The target was the Ig-like V-type domain of rat CD8 alpha: QLQLSPKKVDAEIGQEVKLTCEVLRDTSQGCSWLFRNSSSELLQPTFIIYVSSSRSKLNDILDPNLFSARKENNKYILTLSKFSTKNQGYYFCSITSNSVMYFS

The starting binder was a 120-residue nanobody: QLQLQESGPGLVKPSETLSLTCTVSGGSISALFYAWGWIRQPPGKGLEWIGHIFDLGLPFYNPSLENRVTISVDTSKNQFSLKLSSVTAADTAVYYCARRDLTKYKYDHRGQGTLVTVSS

The predicted pose of the binder on its target:
Amino acid sequence: QLQLSPKKVDAEIGQEVKLTCEVLRDTSQGCSWLFRNSSSELLQPTFIIYVSSSRSKLNDILDPNLFSARKENNKYILTLSKFSTKNQGYYFCSITSNSVMYFS
Amino acid sequence: QLQLQESGPGLVKPSETLSLTCTVSGGSISALFYAWGWIRQPPGKGLEWIGHIFDLGLPFYNPSLENRVTISVDTSKNQFSLKLSSVTAADTAVYYCARRDLTKYKYDHRGQGTLVTVSS
């Protein structure tokens, strides 16, 4: 079970944005953050970053000064340091496992 | 070393369900940083994205197909599958299964493709 917060963000250009995906039970699994641009004709989401307690991996095409993530207990936090219109859209978190993945 | 192989019927009747399986060898479907999916090429047209499944359970589908398509994973068999319901002649195409490297925004492996013809 996952809880994403906030469910909606009205961000100004240049604003820092933090998104949190919280699992009900602490786990050693990592979280993948995905993004679908609201204006994109491309239907596939873009992988942003994977984060776990021991490692992280940012998409090679993304700027590490603009995107980061960390795990704090049962929370996975994505930080966008400077919001721009290119970041408008839908964000997804997914817990990686060897069985079934969930997304809110 | 990694290989993807499509399998399934090459002929499907209209209104029935197209069902294909992709068998992955030389690597694990559970590997991090990959999505697994299906693309197709109708005769005389370009490649069309059908869908991907992320993290073995999070699917994303082409909206033009999403009410007819299901992609599933069977980790015990190292396979993933495509079901496309209610087919018509417009669904005749070469179907490819593919692995997408999430960190490089590209497909890095694709099967040989299998022609599926929708005909009575």
């Amino acid at each position: 079970q996952l809880q994403l917060s906030p469910k909606k963000v009205d961000a100004e250009i240049g604003q820092e944005v933090k998104l949190t995906c919280e699992v009900l039970r602490d786990t050693s699994q990592g979280c993948s953050w995905l993004f679908r641009n609201s204006s994109s004709e491309l239907l596939q989401p873009t992988f942003i970053i994977y984060v776990s307690s021991s490692r992280s991996k940012l998409n090679d095409i993304l700027d590490p000064n603009l995107f980061s993530a960390r795990k704090e207990n049962n929370k996975y936090i994505l930080t966008l340091s400077k919001f721009s219109t290119k970041n408008q859209g839908y964000y997804f978190c997914s817990i990686t496992s060897n069985s079934v993945m969930y997304f809110s | 070393q990694l290989q993807l192989q499509e399998s399934g019927p090459g002929l499907v009747k209209p209104s029935e369900t197209l069902s294909l399986t992709c068998t992955v060898s030389g690597g694990s479907i559970s590997a991090l940083f990959y999505a697994w999916g299906w693309i197709r090429q109708p005769p005389g047209k370009g490649l069309e994205w059908i869908g991907h499944i992320f993290d073995l359970g999070l699917p994303f589908y082409n909206p033009s197909l999403e009410n007819r398509v299901t992609i599933s994973v069977d980790t015990s068999k190292n396979q993933f599958s495509l079901k496309l319901s209610s087919v018509t002649a417009a669904d005749t195409a070469v179907y490819y299964c593919a692995r997408r490297d999430l960190t490089k925004y590209k497909y890095d492996h694709r099967g040989q493709g299998t022609l599926v013809t929708v005909s009575s």

The site spanned target strands carrying L34, F47, Y50, K57, F92 and S94, along with the loops around Q44 and D60. The nanobody met it with its three binding loops (CDR1 to CDR3) and part of its framework. Numbering is sequential along each chain and follows no antibody scheme. All structures and outcomes here were computed, and none was measured experimentally.

## Step 1: D55L and R100S

The D55L and R100S variant was a worse predicted binder than the start, which remained the running best. D55 in CDR2 had hydrogen-bonded to target S32 and S94, and R100 in CDR3 to target Q44. Leucine cannot form such side-chain bonds, but no reliable complex emerged, and neither edit could be blamed alone.

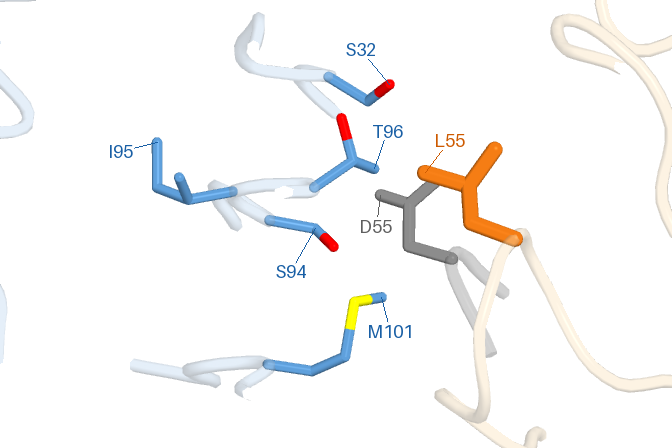
D55L near target S32, S94 and T96, with the old side chain gray, the new one orange and target residues blue. Dashes in these pictures mark polar contacts in a single prediction; some don't hold up in repeat predictions, and the text doesn't count them.

## Step 2: R100V and T103L

Together, R100V and T103L in CDR3 favored predicted binding, and both were carried forward. V100 gave up arginine's hydrogen bond to target Q44 and made no consistent contact. L103, like threonine, lay against target F47 and K57 and bonded backbone to backbone with D60. Leucine may have suited the F47 ring better, though this step could not separate the edits.

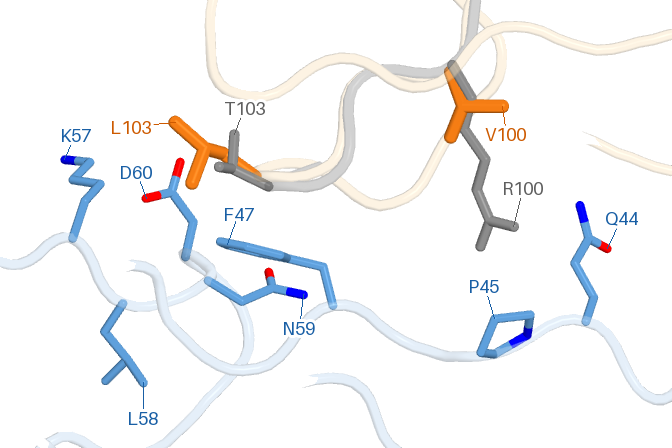
R100V and T103L with target Q44, F47, K57 and D60.

## Step 3: F54S and F60Q

Bearing F54S and F60Q, the binder was predicted to bind far less strongly. Both CDR2 phenylalanines had covered target L34 and P45, with F60 also reaching F92. The variant could not be placed with confidence, plausibly because smaller, polar side chains matched this greasy patch poorly.

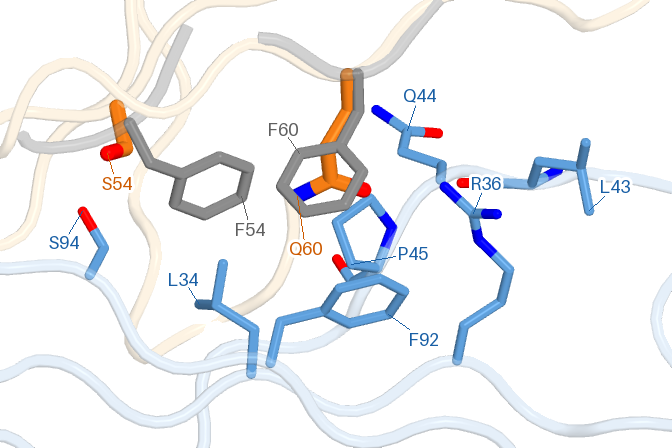
F54S and F60Q, laid onto the earlier design's pose, near target L34, P45 and F92.

## Step 4: F33W and F60Y

With F33W and F60Y, predicted affinity dropped sharply. F33 in CDR1 had rested against target Y50, R55 and K57, and F60 against the target's L34 patch. Both positions stayed aromatic, yet no dependable binding arrangement appeared. Tryptophan's bulk, tyrosine's hydroxyl or both may have been hard to accommodate.

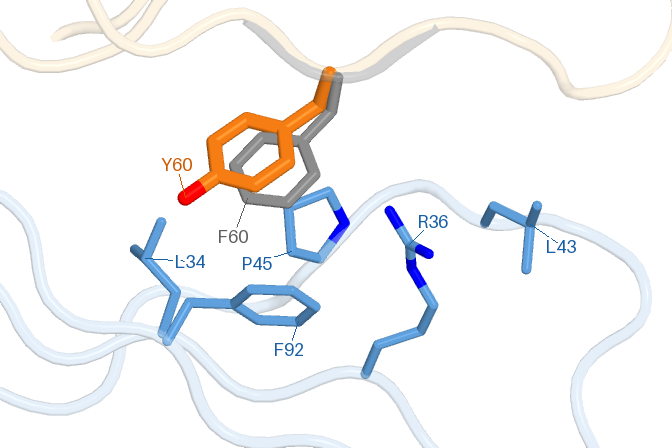
F60Y, overlaid on the earlier design's pose, beside target L34, R36, P45 and F92.

## Step 5: F54M

The F54M variant was a far worse predicted binder than the running best. Its placement was uncertain, even though methionine kept the position hydrophobic. This suggested that target L34 and P45 were better served by a flat, rigid ring than by a flexible chain.

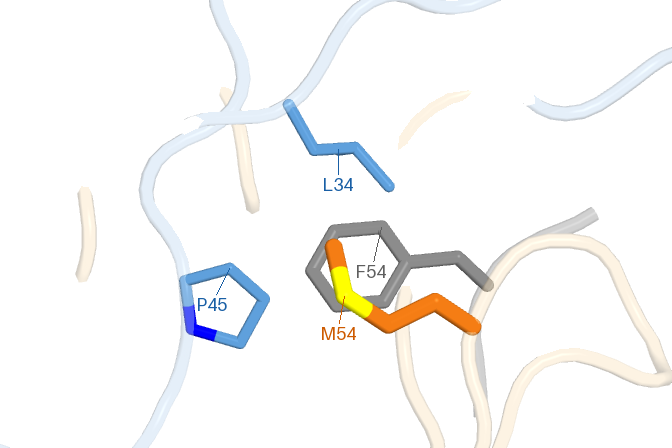
F54M beside target L34 and P45.

## Step 6: D55N

D55N in CDR2 disfavored predicted binding. Aspartate had hydrogen-bonded to target S32 and S94 and touched T96. Asparagine is similar in size but neutral, and may have accepted bonds from the serines less well. The modelled complex was too uncertain to confirm this.

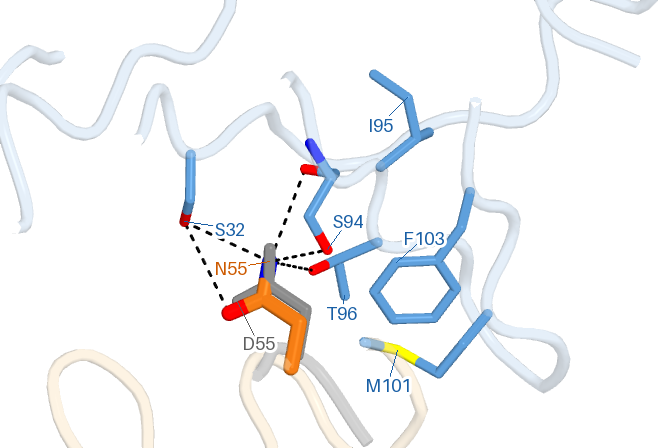
D55N near target S32, S94 and T96.

## Step 7: D55G

Carrying D55G, the binder was expected to bind much less strongly, and no trustworthy pose was found. Glycine removed the side chain that had reached the target serines and may also have loosened CDR2, which would fit a larger loss than with asparagine.

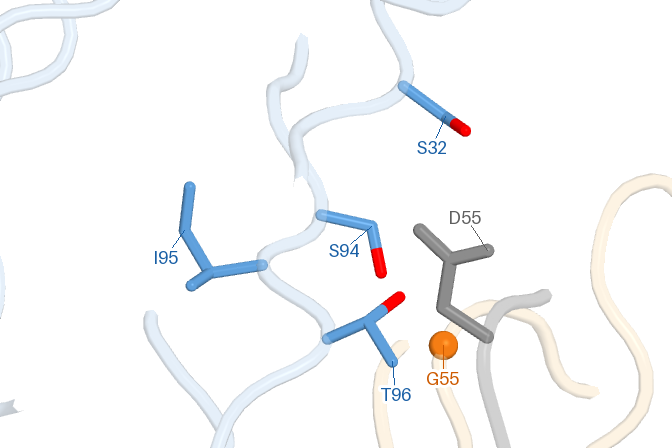
D55G with target S32, S94, I95 and T96.

## Step 8: H52T

Predicted affinity rose sharply with H52T, which joined the running best. Like histidine, this CDR2 threonine touched target Q44 and hydrogen-bonded to it. Elsewhere, binder L32 gained contact with target M101 and binder F33 with target F47, while binder D55 lost its bond to target S32. The smaller residue may have let the surfaces settle together, though its own contacts did not explain so large a gain.

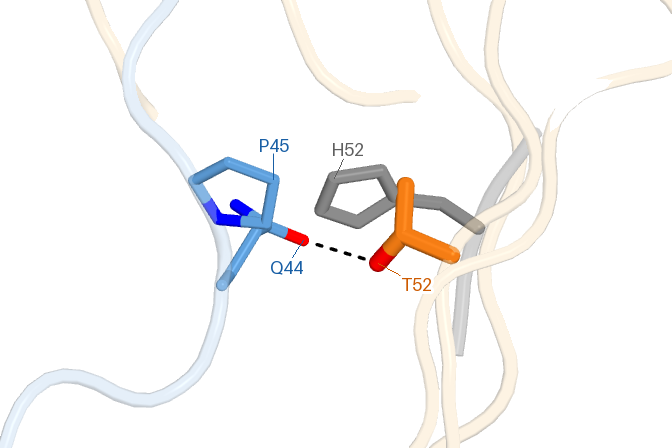
H52T beside target Q44 and P45.

## Step 9: L103D

The L103D variant was computed to be a far worse binder than the running best. Aspartate formed a salt bridge with target K57, but lost leucine's packing against F47 and the backbone bond to D60. It also brought a negative charge close to target D60. Those costs apparently outweighed the new ion pair.

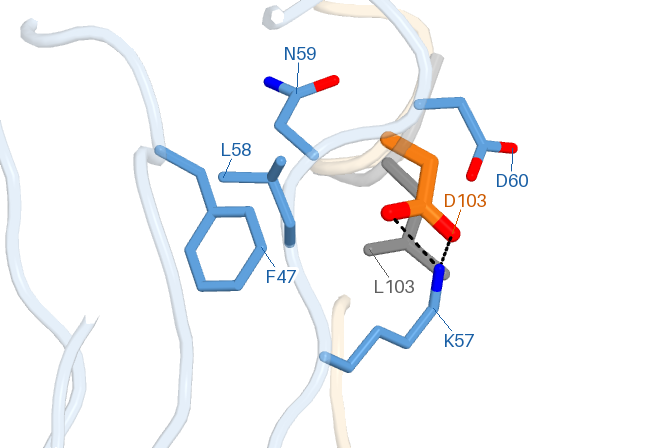
L103D among target F47, K57 and D60.

## Step 10: Y105R

Y105R in CDR3 had a roughly neutral influence on predicted binding and was not kept. Tyrosine had bonded to the backbone of target Q44 and leaned on T46, whereas arginine only grazed T46 and I61. A new hydrogen bond from binder W49 to target Q44 may have offset the loss.

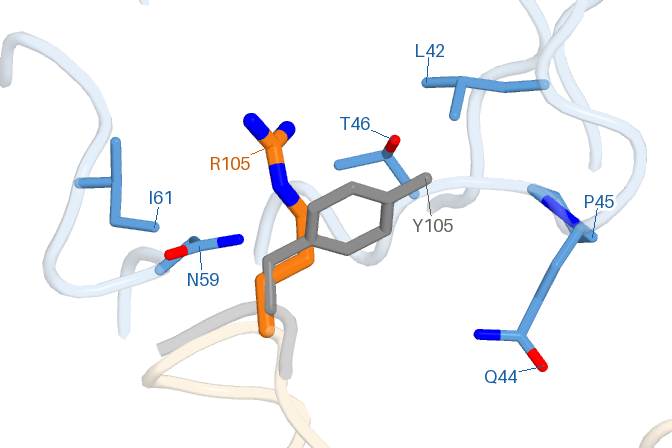
Y105R near target Q44, T46 and I61.

## Step 11: F54P

With F54P, the binder was predicted to hold the target far less tightly, and it found no convincing position. Proline removed the ring that had covered target L34 and P45. Its constrained backbone may have distorted CDR2 as well.

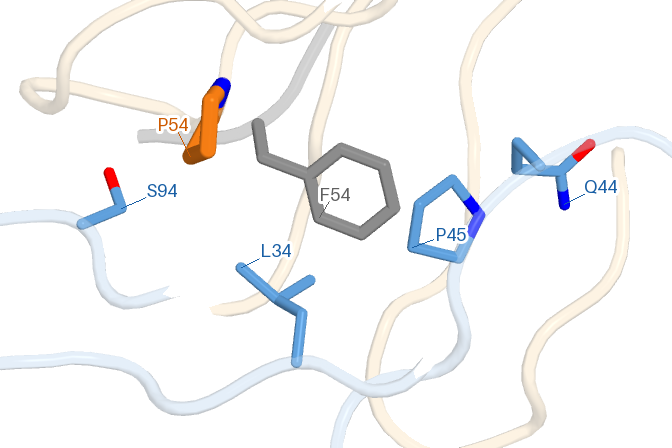
F54P with target L34, Q44, P45 and S94.

## Step 12: L102I

Predicted affinity went down with L102I. In CDR3, both leucine and isoleucine touched target F47 and made a backbone hydrogen bond to N59, so the contacts did not explain the decline. Isoleucine branches closer to the backbone, which may have fitted the loop less comfortably.

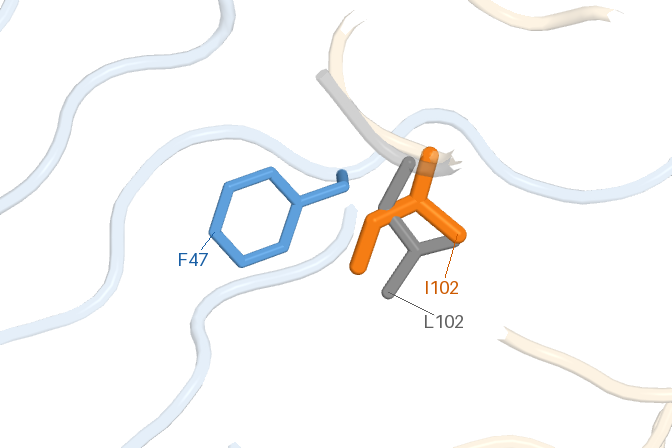
L102I beside target F47.

## Step 13: Y105N

The Y105N variant was a better predicted binder and became the running best. Asparagine traded tyrosine's contacts with target Q44 and T46 for a hydrogen bond to N59 and packing against I61. Framework W49 also gained target L42, while binder L32 lost target M101. The short amide seemed well placed to grip the target loop already held by binder L102 and L103.

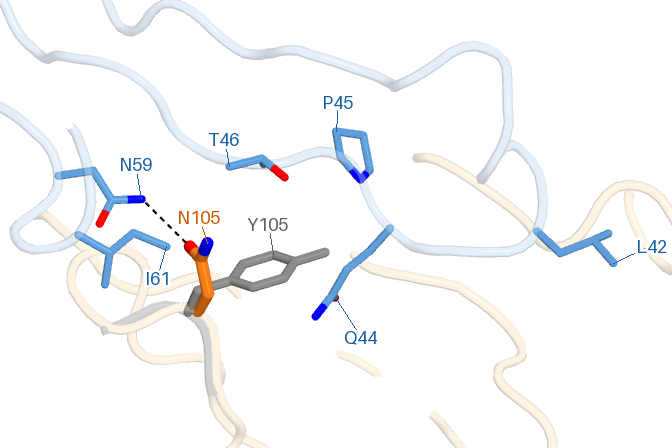
Y105N with target Q44, T46, N59 and I61.

## Step 14: L103G

L103G disfavored modelled binding. Glycine kept the backbone bond to target D60 but lost leucine's packing against F47, K57 and D60. Binder F33 also lost target F47, and binder N105 its bond to target N59. The backbone bond alone appeared unable to make up for the missing side chain.

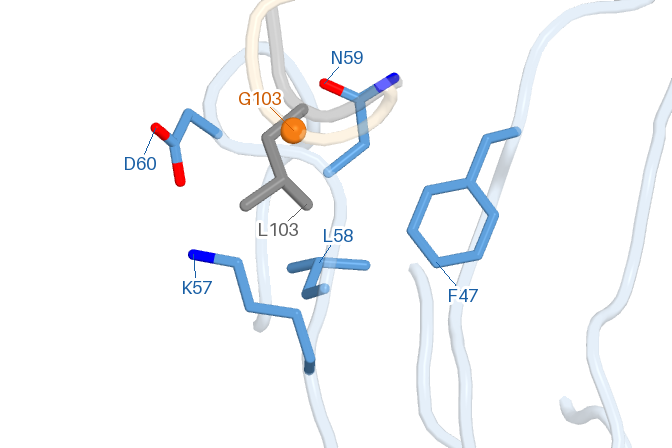
L103G near target F47, K57 and D60.

## Step 15: F33D

Bearing F33D, the binder was expected to bind far more weakly. Phenylalanine had nestled among target F47, Y50, R55 and K57, while aspartate merely brushed R55 and K57. The bond from binder N105 to target N59 also disappeared. Despite its positive charges, this patch seemed to reward broad packing over an opposite charge.

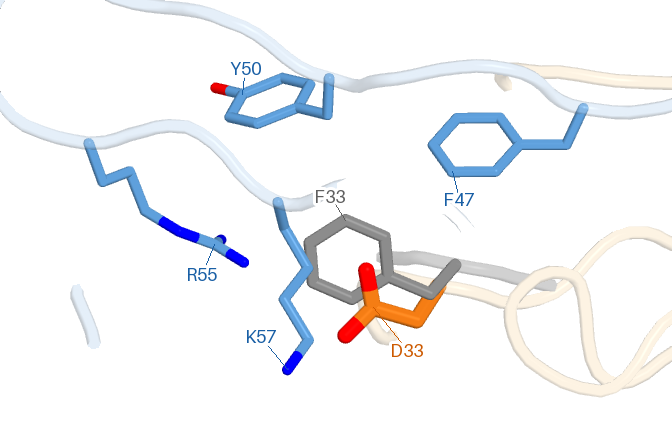
F33D among target F47, Y50, R55 and K57.

## Step 16: F33T

F33T sent predicted affinity far down. Threonine retained contact with target K57 but no longer reached F47, Y50 or R55. Since threonine is neutral, the missing ring was a likelier shared cause than charge for this loss and the previous one.

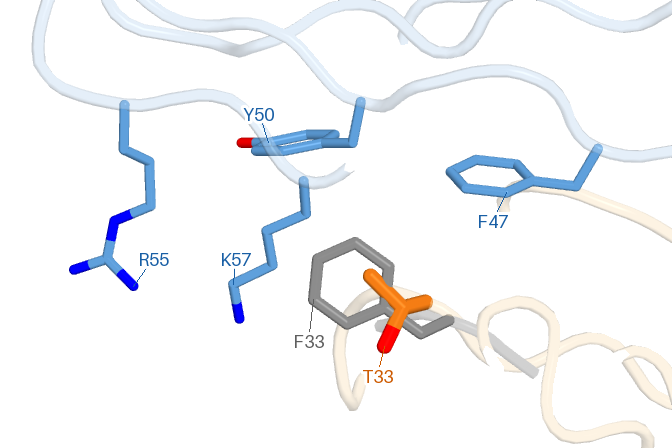
F33T with target F47, Y50, R55 and K57.

## Step 17: T52L and F54K

The T52L and F54K variant was a far worse modelled binder than the running best. L52 touched target Q44 and P45 but lacked threonine's hydrogen bond. K54 only skimmed target S32, L34, S94 and T96, putting a charge where a ring had covered nonpolar surface. Earlier edits at position 54 suggested that lysine could account for much of the loss, leaving the effect of T52L unknown.

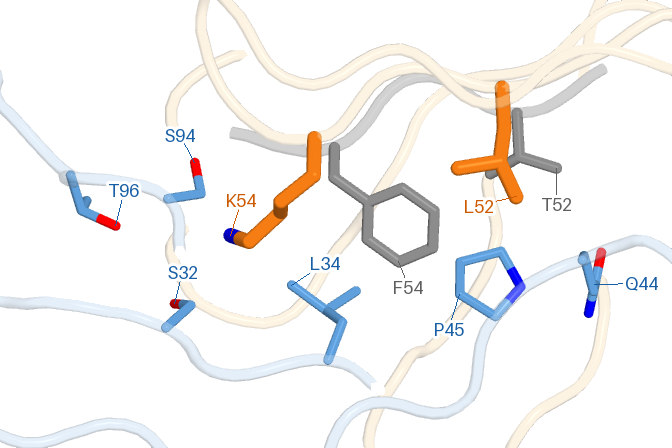
T52L and F54K near target L34, Q44, P45 and S94.

## Step 18: L58T and F60W

L58T and F60W in CDR2 strongly disfavored predicted binding. T58 gained a hydrogen bond to target S94, which leucine had hardly reached. W60 kept target P45 and F92 but lost L34 and R36, and binder W49 and N105 also gave up interactions. The larger ring may have fitted poorly, although neither edit was tested alone.

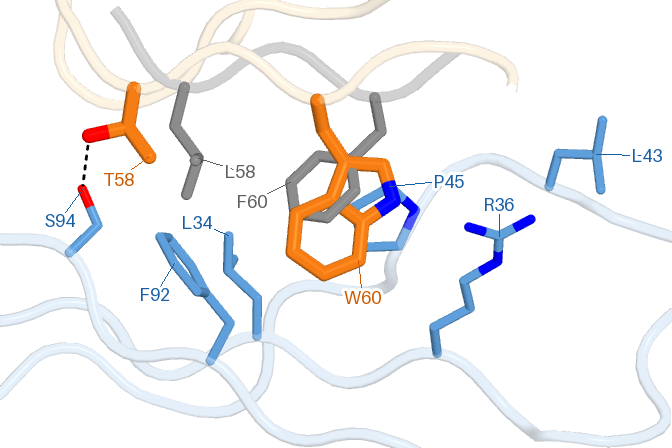
L58T and F60W with target L34, R36, P45, F92 and S94.

## Step 19: L102I and L103N

Carrying L102I and L103N, the binder was predicted to bind far less strongly. I102 preserved leucine's contacts, while N103 kept target K57 and the backbone bond to D60 but stopped packing against F47 and D60. L102I alone had cost less in an earlier design, suggesting that the polar residue at 103 added to the loss.

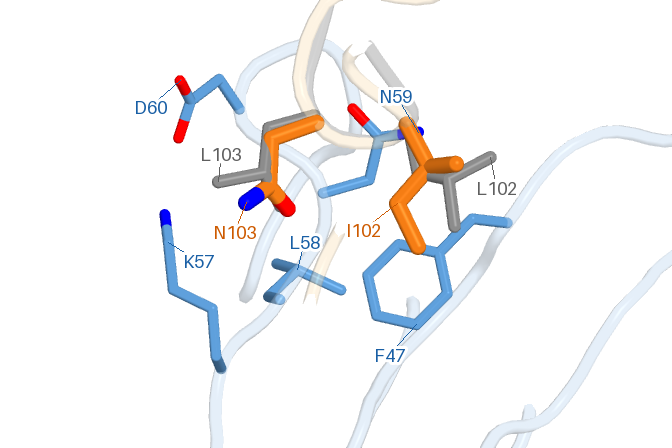
L102I and L103N near target F47, K57, N59 and D60.

## What the predictions favor

The best design overall came from step 13 and carried H52T, R100V, T103L and Y105N. It was predicted to bind far better than the start, with moderate confidence in its modelled interface.

Its sequence was: QLQLQESGPGLVKPSETLSLTCTVSGGSISALFYAWGWIRQPPGKGLEWIGTIFDLGLPFYNPSLENRVTISVDTSKNQFSLKLSSVTAADTAVYYCARVDLLKNKYDHRGQGTLVTVSS

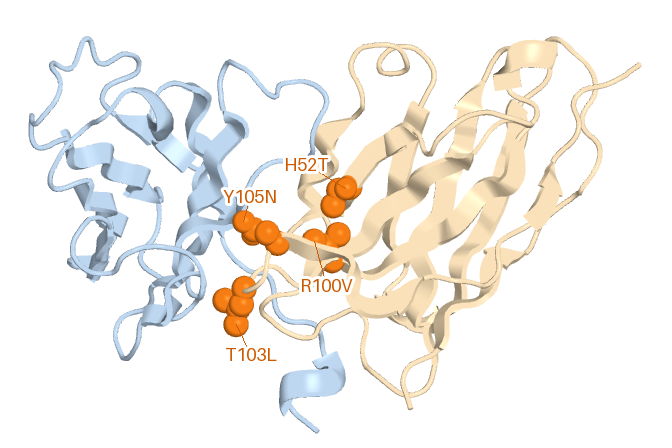
The final complex, with the target pale blue, the binder pale orange and side chains that differ from the start as orange spheres.

Against this target, the predictions favor phenylalanine at binder positions 54 and 60 over target L34 and P45, and at 33 against target F47, Y50, R55 and K57. The case is clearest for 33 and 54, since 60 was only changed alongside other positions. They also favor leucines at 102 and 103, which cover target F47 while their backbones bond to N59 and D60.

Around that nonpolar core, they prefer short hydrogen-bonding side chains: binder T52 for target Q44, D55 for target S94 and N105 for target N59. They argue against replacing the rings with small, flexible or charged residues, against glycine or polar residues at 103, especially an acid beside target D60, and against assuming that a similar side chain will do the same job.